# Designing a nanobody against a CdiI immunity protein

The target was a CdiI immunity protein domain-containing protein from Enterobacterales.

Target sequence, possibly a single domain: MMLDFSELEQLLGAYFNQDWDLDHPDADGVIRFYKQDVGSESIPALKQQILYLMNSDSTDDELQTLLFEKMGCCYYYPSEWESSKKWLQHIVTILDEK

Starting nanobody, numbered sequentially like the target: QVQLQESGGGLVQAGDSLRLSCAASGRTSSIMGMGWFRQAPGKEREFVAASMYKEIYADSVKGRFTISRNNAKNTVYLQMNSLKPEDTAVYYCVASRQNWLELLRLEEAYNYWGQGTQVTVSS

All structures and binding outcomes here were computed, not measured.

## Round 1: M52F

The binder's Met52, in CDR2, only grazed target Tyr76. Predicted binding by the M52F variant surpassed that of the starting nanobody, and it became the working design. Phe52 lay against both Phe68 and Tyr76 of the target, suggesting that a broad ring suited this aromatic patch.

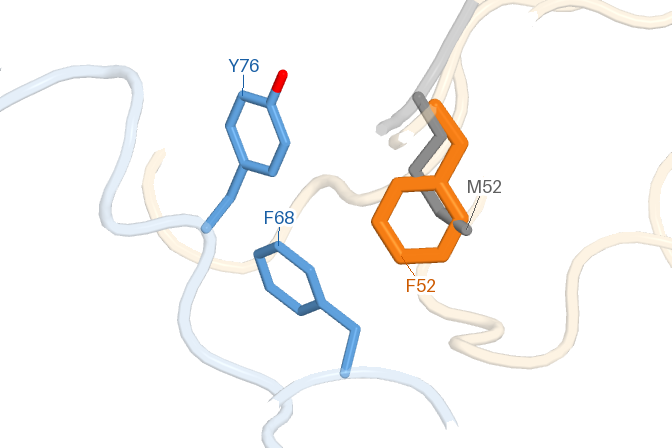
M52F beside target Phe68 and Tyr76, with the old side chain gray, the new one orange and target residues blue. Throughout, dashed lines are the polar contacts of just the one model drawn; the text goes by what most predictions agree on, which may be fewer bonds.

## Round 2: S29K+F52V

In CDR1, Ser29 touched target Tyr75 and shared a backbone hydrogen bond with Tyr76, while Phe52 met Phe68 and Tyr76. After S29K+F52V, the binder showed a large loss in predicted affinity relative to the working design. No reliable complex emerged. Lysine may have crowded the loop, or valine fallen short of the target's rings.

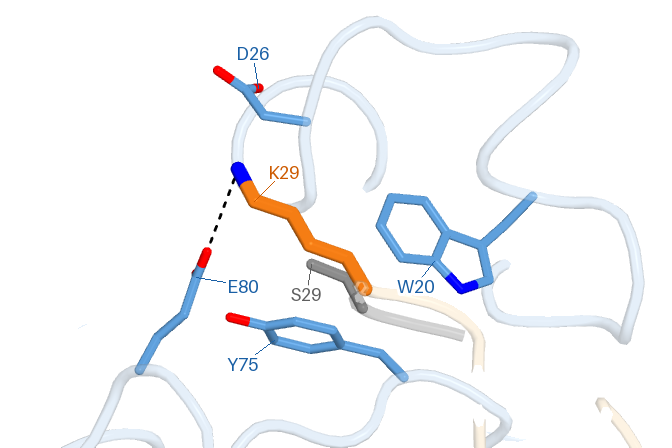
S29K with target Trp20, Asp26, Tyr75 and Glu80.

## Round 3: R105Q

Arg105, in CDR3, had no lasting contact with the target. With R105Q, the binder's modelled hold was essentially unchanged, and the substitution was not kept. Gln105 also stayed clear of the target, which probably explained the indifference despite small contact changes elsewhere in CDR3.

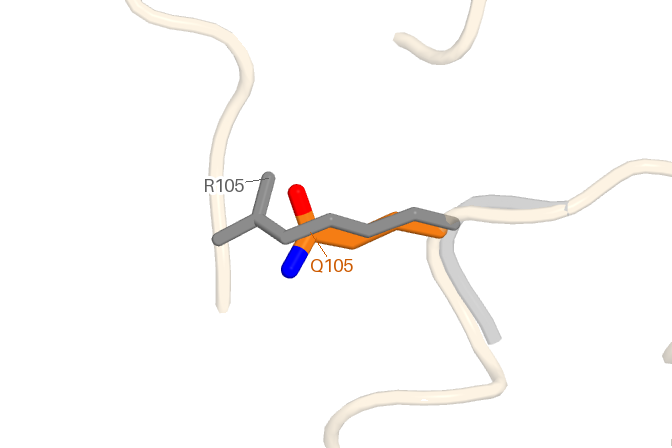
R105Q, with no target residue near enough to draw.

## Round 4: N99L

Asn99, in CDR3, hydrogen-bonded to the backbone of target Gly72 and Cys73 and nestled against Gly72 and Cys74. Predicted binding was greatly diminished by N99L, and the variant could not be placed with confidence. Leucine resembles asparagine in size but has no amide, so the target loop probably lost its hydrogen-bonding partner.

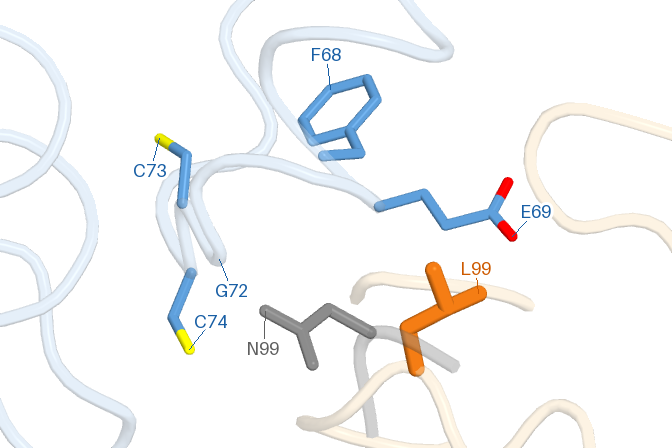
N99L with target Phe68, Glu69, Gly72, Cys73 and Cys74.

## Round 5: S29D

The binder's Ser29 sat beside target Tyr75, its backbone bonded to that of Tyr76. Incorporating S29D sharply reduced predicted affinity, leaving the binding mode uncertain. Given the earlier lysine variant, this close approach may have tolerated neither extra bulk nor charge, and aspartate could also have been repelled by the acidic target.

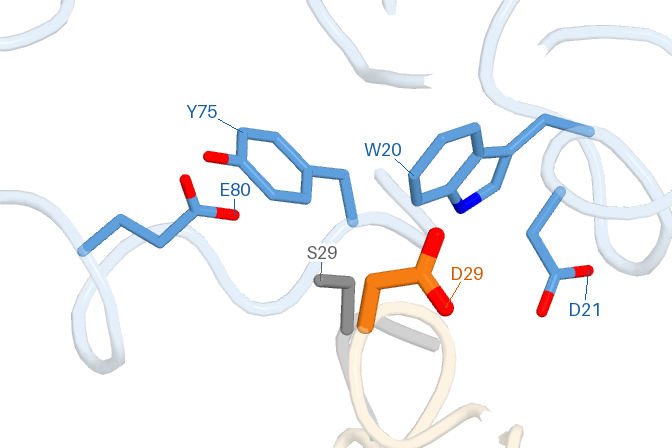
S29D laid onto the working design's pose, with target Trp20, Asp21, Tyr75 and Glu80.

## Round 6: R27S+S30D+Y53Q

In CDR1, Arg27 formed a salt bridge and Ser30 a hydrogen bond with target Asp21. Tyr53, in CDR2, rested on target Thr65, Phe68 and Glu69 and hydrogen-bonded to Glu69. Computed binding by the R27S+S30D+Y53Q variant trailed far behind that of the working design, with no dependable placement. Less favorable charge near Asp21 or the missing ring could each have contributed.

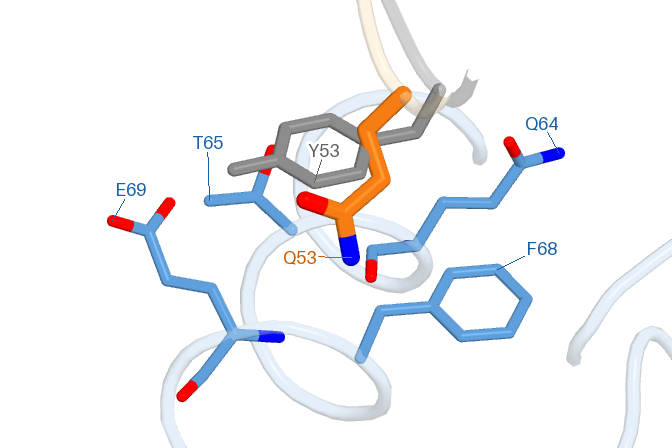
Y53Q laid onto the working design's pose, with target Gln64, Thr65, Phe68 and Glu69.

## Round 7: S30R+M32A+R97K

Ser30 hydrogen-bonded to target Asp21, and Met32, also in CDR1, lay among target Phe68, Cys74, Tyr75 and Tyr76. Arg97, in CDR3, formed salt bridges with target Asp19 and Asp21. After S30R+M32A+R97K, predicted affinity fell steeply, and no convincing complex formed. Alanine may have left a hydrophobic gap and lysine may have bridged the acids poorly, but the substitutions' effects could not be separated.

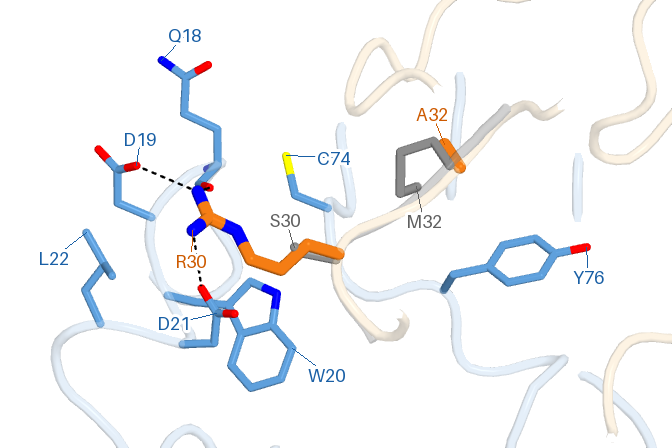
S30R+M32A with target Gln18, Asp19, Trp20, Asp21, Leu22, Cys74 and Tyr76.

## Round 8: S30R+G33A

Ser30 was bonded to target Asp21, whereas Gly33, also in CDR1, made no steady contact. With S30R+G33A, the modelled hold tightened, and this became the working design. Arg30 stretched along target Gln18, Trp20, Asp21 and Cys74, hydrogen-bonding to the backbone of Gln18 and Cys74. Ala33 stayed off the target. Arginine's reach and charge plausibly helped, though alanine may have steadied the loop. The previous round's loss now looked more likely to stem from M32A or R97K.

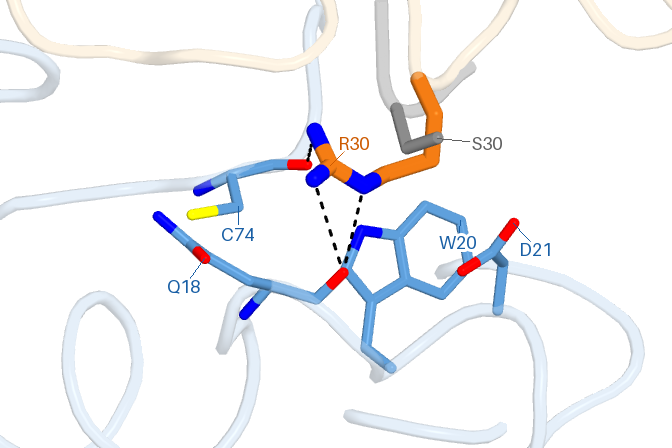
S30R with target Gln18, Trp20, Asp21 and Cys74.

## Round 9: F52M+N111D

Phe52 covered target Phe68 and Tyr76, while Asn111, in CDR3, did not engage the target. Predicted binding was much weakened by F52M+N111D. Met52 again merely brushed Tyr76, Asp111 gained no partner, and the binder's Tyr53 lost touch with target Gln64. Undoing the first round's aromatic packing was the likeliest cause, though the added negative charge may have mattered.

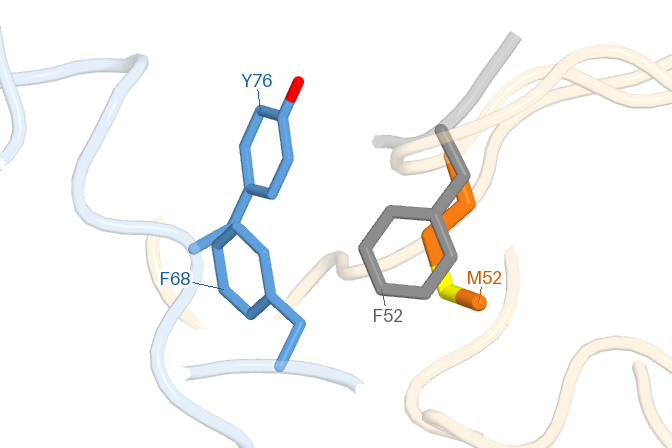
F52M with target Phe68 and Tyr76.

## Round 10: R30Y+I31L+F52S

Arg30 spanned target Gln18, Trp20, Asp21 and Cys74, its CDR1 neighbor Ile31 skimmed Tyr76, and Phe52 leaned on Phe68 and Tyr76. Incorporating R30Y+I31L+F52S cut expected affinity severely, and the complex was poorly defined. Losing both arginine's charge and phenylalanine's ring may have undermined separate parts of the interface. The effect of Leu31 was unknown.

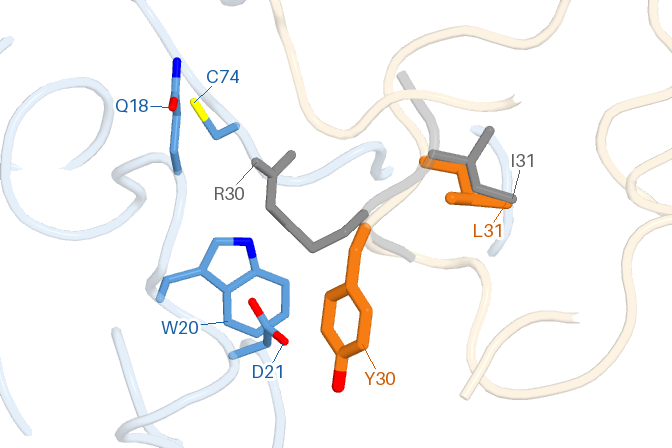
R30Y+I31L with target Gln18, Trp20, Asp21 and Cys74.

## Round 11: R30P+Y53D

Arg30 hydrogen-bonded to the backbone of target Gln18 and Cys74, and Tyr53 lay along the target helix at Gln64, Thr65, Phe68 and Glu69. Predicted binding by the R30P+Y53D variant fell far short of the working design's, without a trustworthy orientation. Proline could not supply arginine's hydrogen bonds, and aspartate probably set a negative charge against Glu69 while giving up the ring.

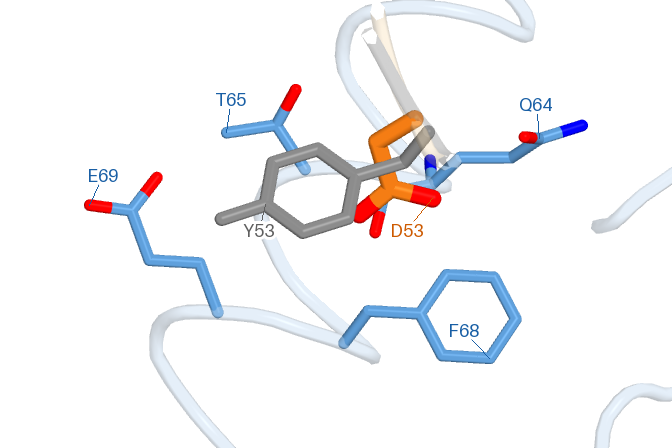
Y53D laid onto the working design's pose, with target Gln64, Thr65, Phe68 and Glu69.

## Round 12: Q98T+W100K+E107P

In CDR3, Gln98 lightly touched target Gln18, while Trp100 and Glu107 had no steady partners. After Q98T+W100K+E107P, the binder showed a gain in predicted affinity and became the working design. None of the new residues held a contact, although the binder's Ser29 gained a hydrogen bond to target Asp21. The contacts did not clearly explain the gain; a more positive net charge or an altered loop shape may have helped.

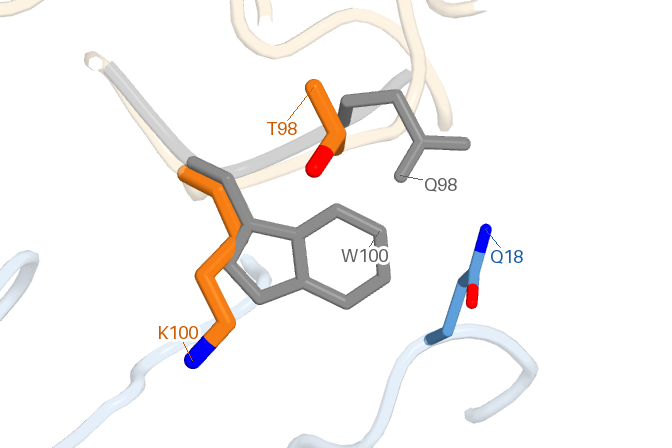
Q98T+W100K with target Gln18.

## Round 13: R27Y+R97L

Arg27 formed a salt bridge with target Asp21 and bonded to its backbone. Arg97 paired with target Asp19 and bonded to the backbone of Gln18. With R27Y+R97L, the modelled hold loosened dramatically. Neither replacement engaged the target, the binder shifted, and its Met32 lost contact with target Tyr75. The arginines had probably anchored the nanobody to the acidic patch, though their separate contributions were unresolved.

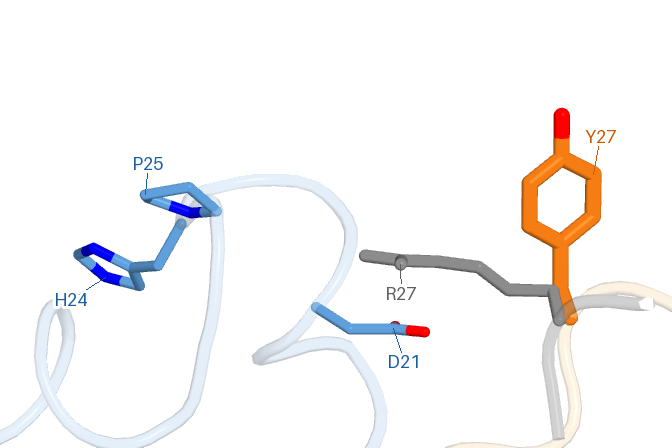
R27Y with target Asp21, His24 and Pro25.

## Round 14: F52L

The binder's Phe52 bridged target Phe68 and Tyr76. Predicted binding was strongly diminished by F52L. Leu52 still reached Tyr76 but missed Phe68, and the binder's Arg97 lost its bond to the backbone of target Gln18. As with methionine, hydrophobicity alone seemed insufficient without a ring that met both aromatic residues.

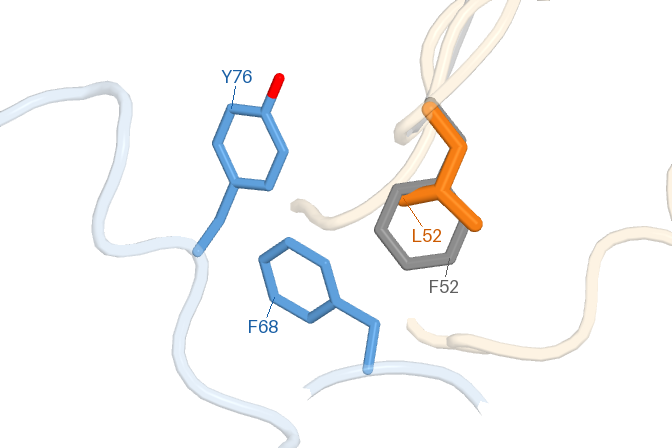
F52L with target Phe68 and Tyr76.

## Round 15: S29G+F52L+Y53K

Ser29 now touched target Trp20 and hydrogen-bonded to Asp21. Phe52 met target Phe68 and Tyr76, while Tyr53 lay on Thr65 and Phe68 and bonded to Glu69. Incorporating S29G+F52L+Y53K greatly reduced computed affinity, and no credible arrangement was found. F52L alone had already been costly, so this revealed little about glycine or lysine, except that together they did not compensate.

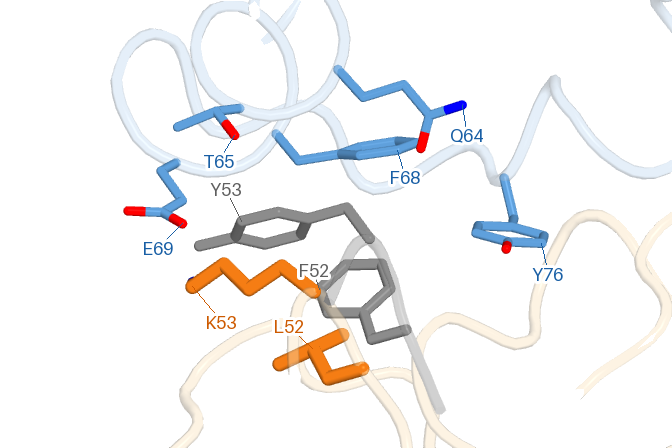
F52L+Y53K with target Gln64, Thr65, Phe68, Glu69 and Tyr76.

## Round 16: F52I+N99D

Phe52 sat against target Phe68 and Tyr76, and Asn99 bonded to the backbone of target Gly72 and Cys73. Predicted binding by the F52I+N99D variant lagged far behind that of the working design, and its placement was unreliable. Isoleucine lacked the ring, while aspartate, like leucine earlier, could not donate side-chain hydrogen bonds to backbone carbonyls. Either might have sufficed.

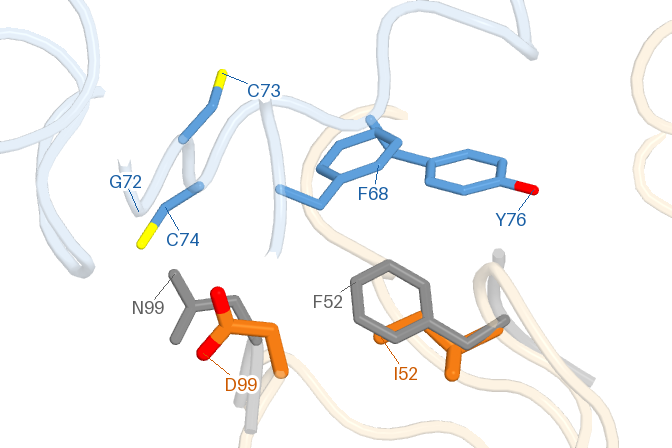
F52I+N99D with target Phe68, Gly72, Cys73, Cys74 and Tyr76.

## Round 17: R30S+T98Q+E102D

Arg30 now lay against target Asp21 and Leu22, forming a salt bridge with Asp21. Thr98 and Glu102, in CDR3, made no lasting contact. After R30S+T98Q+E102D, the binder showed a loss in predicted affinity and was set aside. Ser30 touched target Trp20 and hydrogen-bonded to Asp21, Gln98 grazed Gln18, and Asp102 remained free. The binder's Ser29 returned to target Tyr75 and Tyr76, and Arg97 regained its salt bridge with Asp21. These adjustments may have partly offset the missing arginine, though no substitution was isolated.

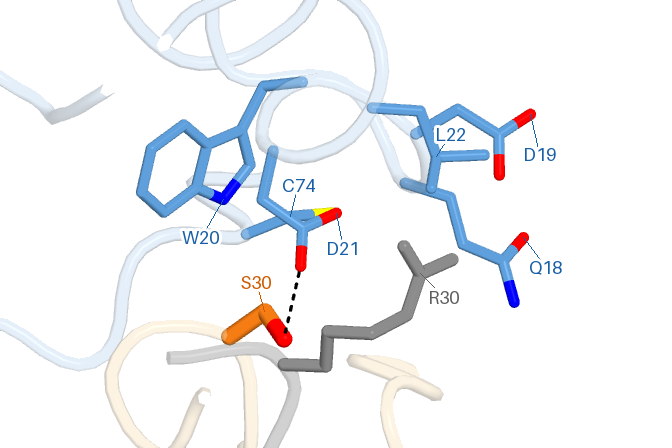
R30S with target Gln18, Asp19, Trp20, Asp21, Leu22 and Cys74.

## What this target wants from a binder

The best design came from round 12 and carried S30R+G33A+M52F+Q98T+W100K+E107P. It was predicted to bind far better than the starting nanobody, with moderate confidence in the modelled interface.

Final sequence: QVQLQESGGGLVQAGDSLRLSCAASGRTSRIMAMGWFRQAPGKEREFVAASFYKEIYADSVKGRFTISRNNAKNTVYLQMNSLKPEDTAVYYCVASRTNKLELLRLPEAYNYWGQGTQVTVSS

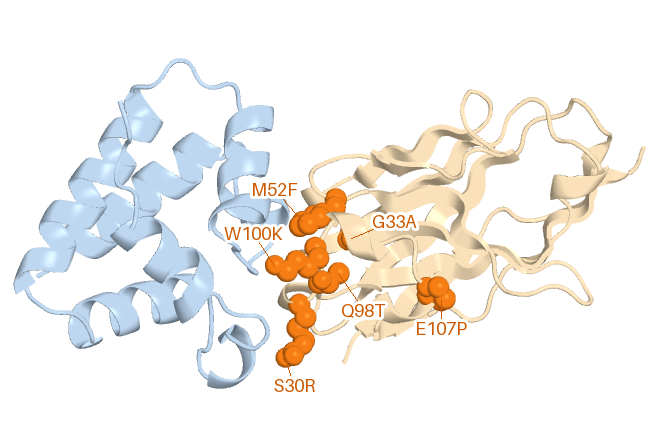
The final complex, with the target pale blue, the binder pale orange and side chains that differ from the start as orange spheres.

The predictions favored a binder that served both an aromatic and an acidic patch. The clearest preference was for Phe52, spanning target Phe68 and Tyr76. Around it, the binder's Met32 and Tyr53 added hydrophobic packing, with Tyr53 also bonding to target Glu69, while framework Arg69 and Asn71 flanked target Tyr76. At the acidic patch, the binder's Arg27, Arg30 and Arg97 paired with target Asp21 or Asp19. Evidence for these arginines, Met32 and Tyr53 came only from contacts and combined substitutions.

The predictions also favored a small, neutral serine at binder position 29 and asparagine at 99 to bond with the backbone of the target's Gly72–Cys73 loop. They argued against non-aromatic residues at 52, losing the amide at 99, removing the interface arginines, and placing acidic side chains near the target's own acids.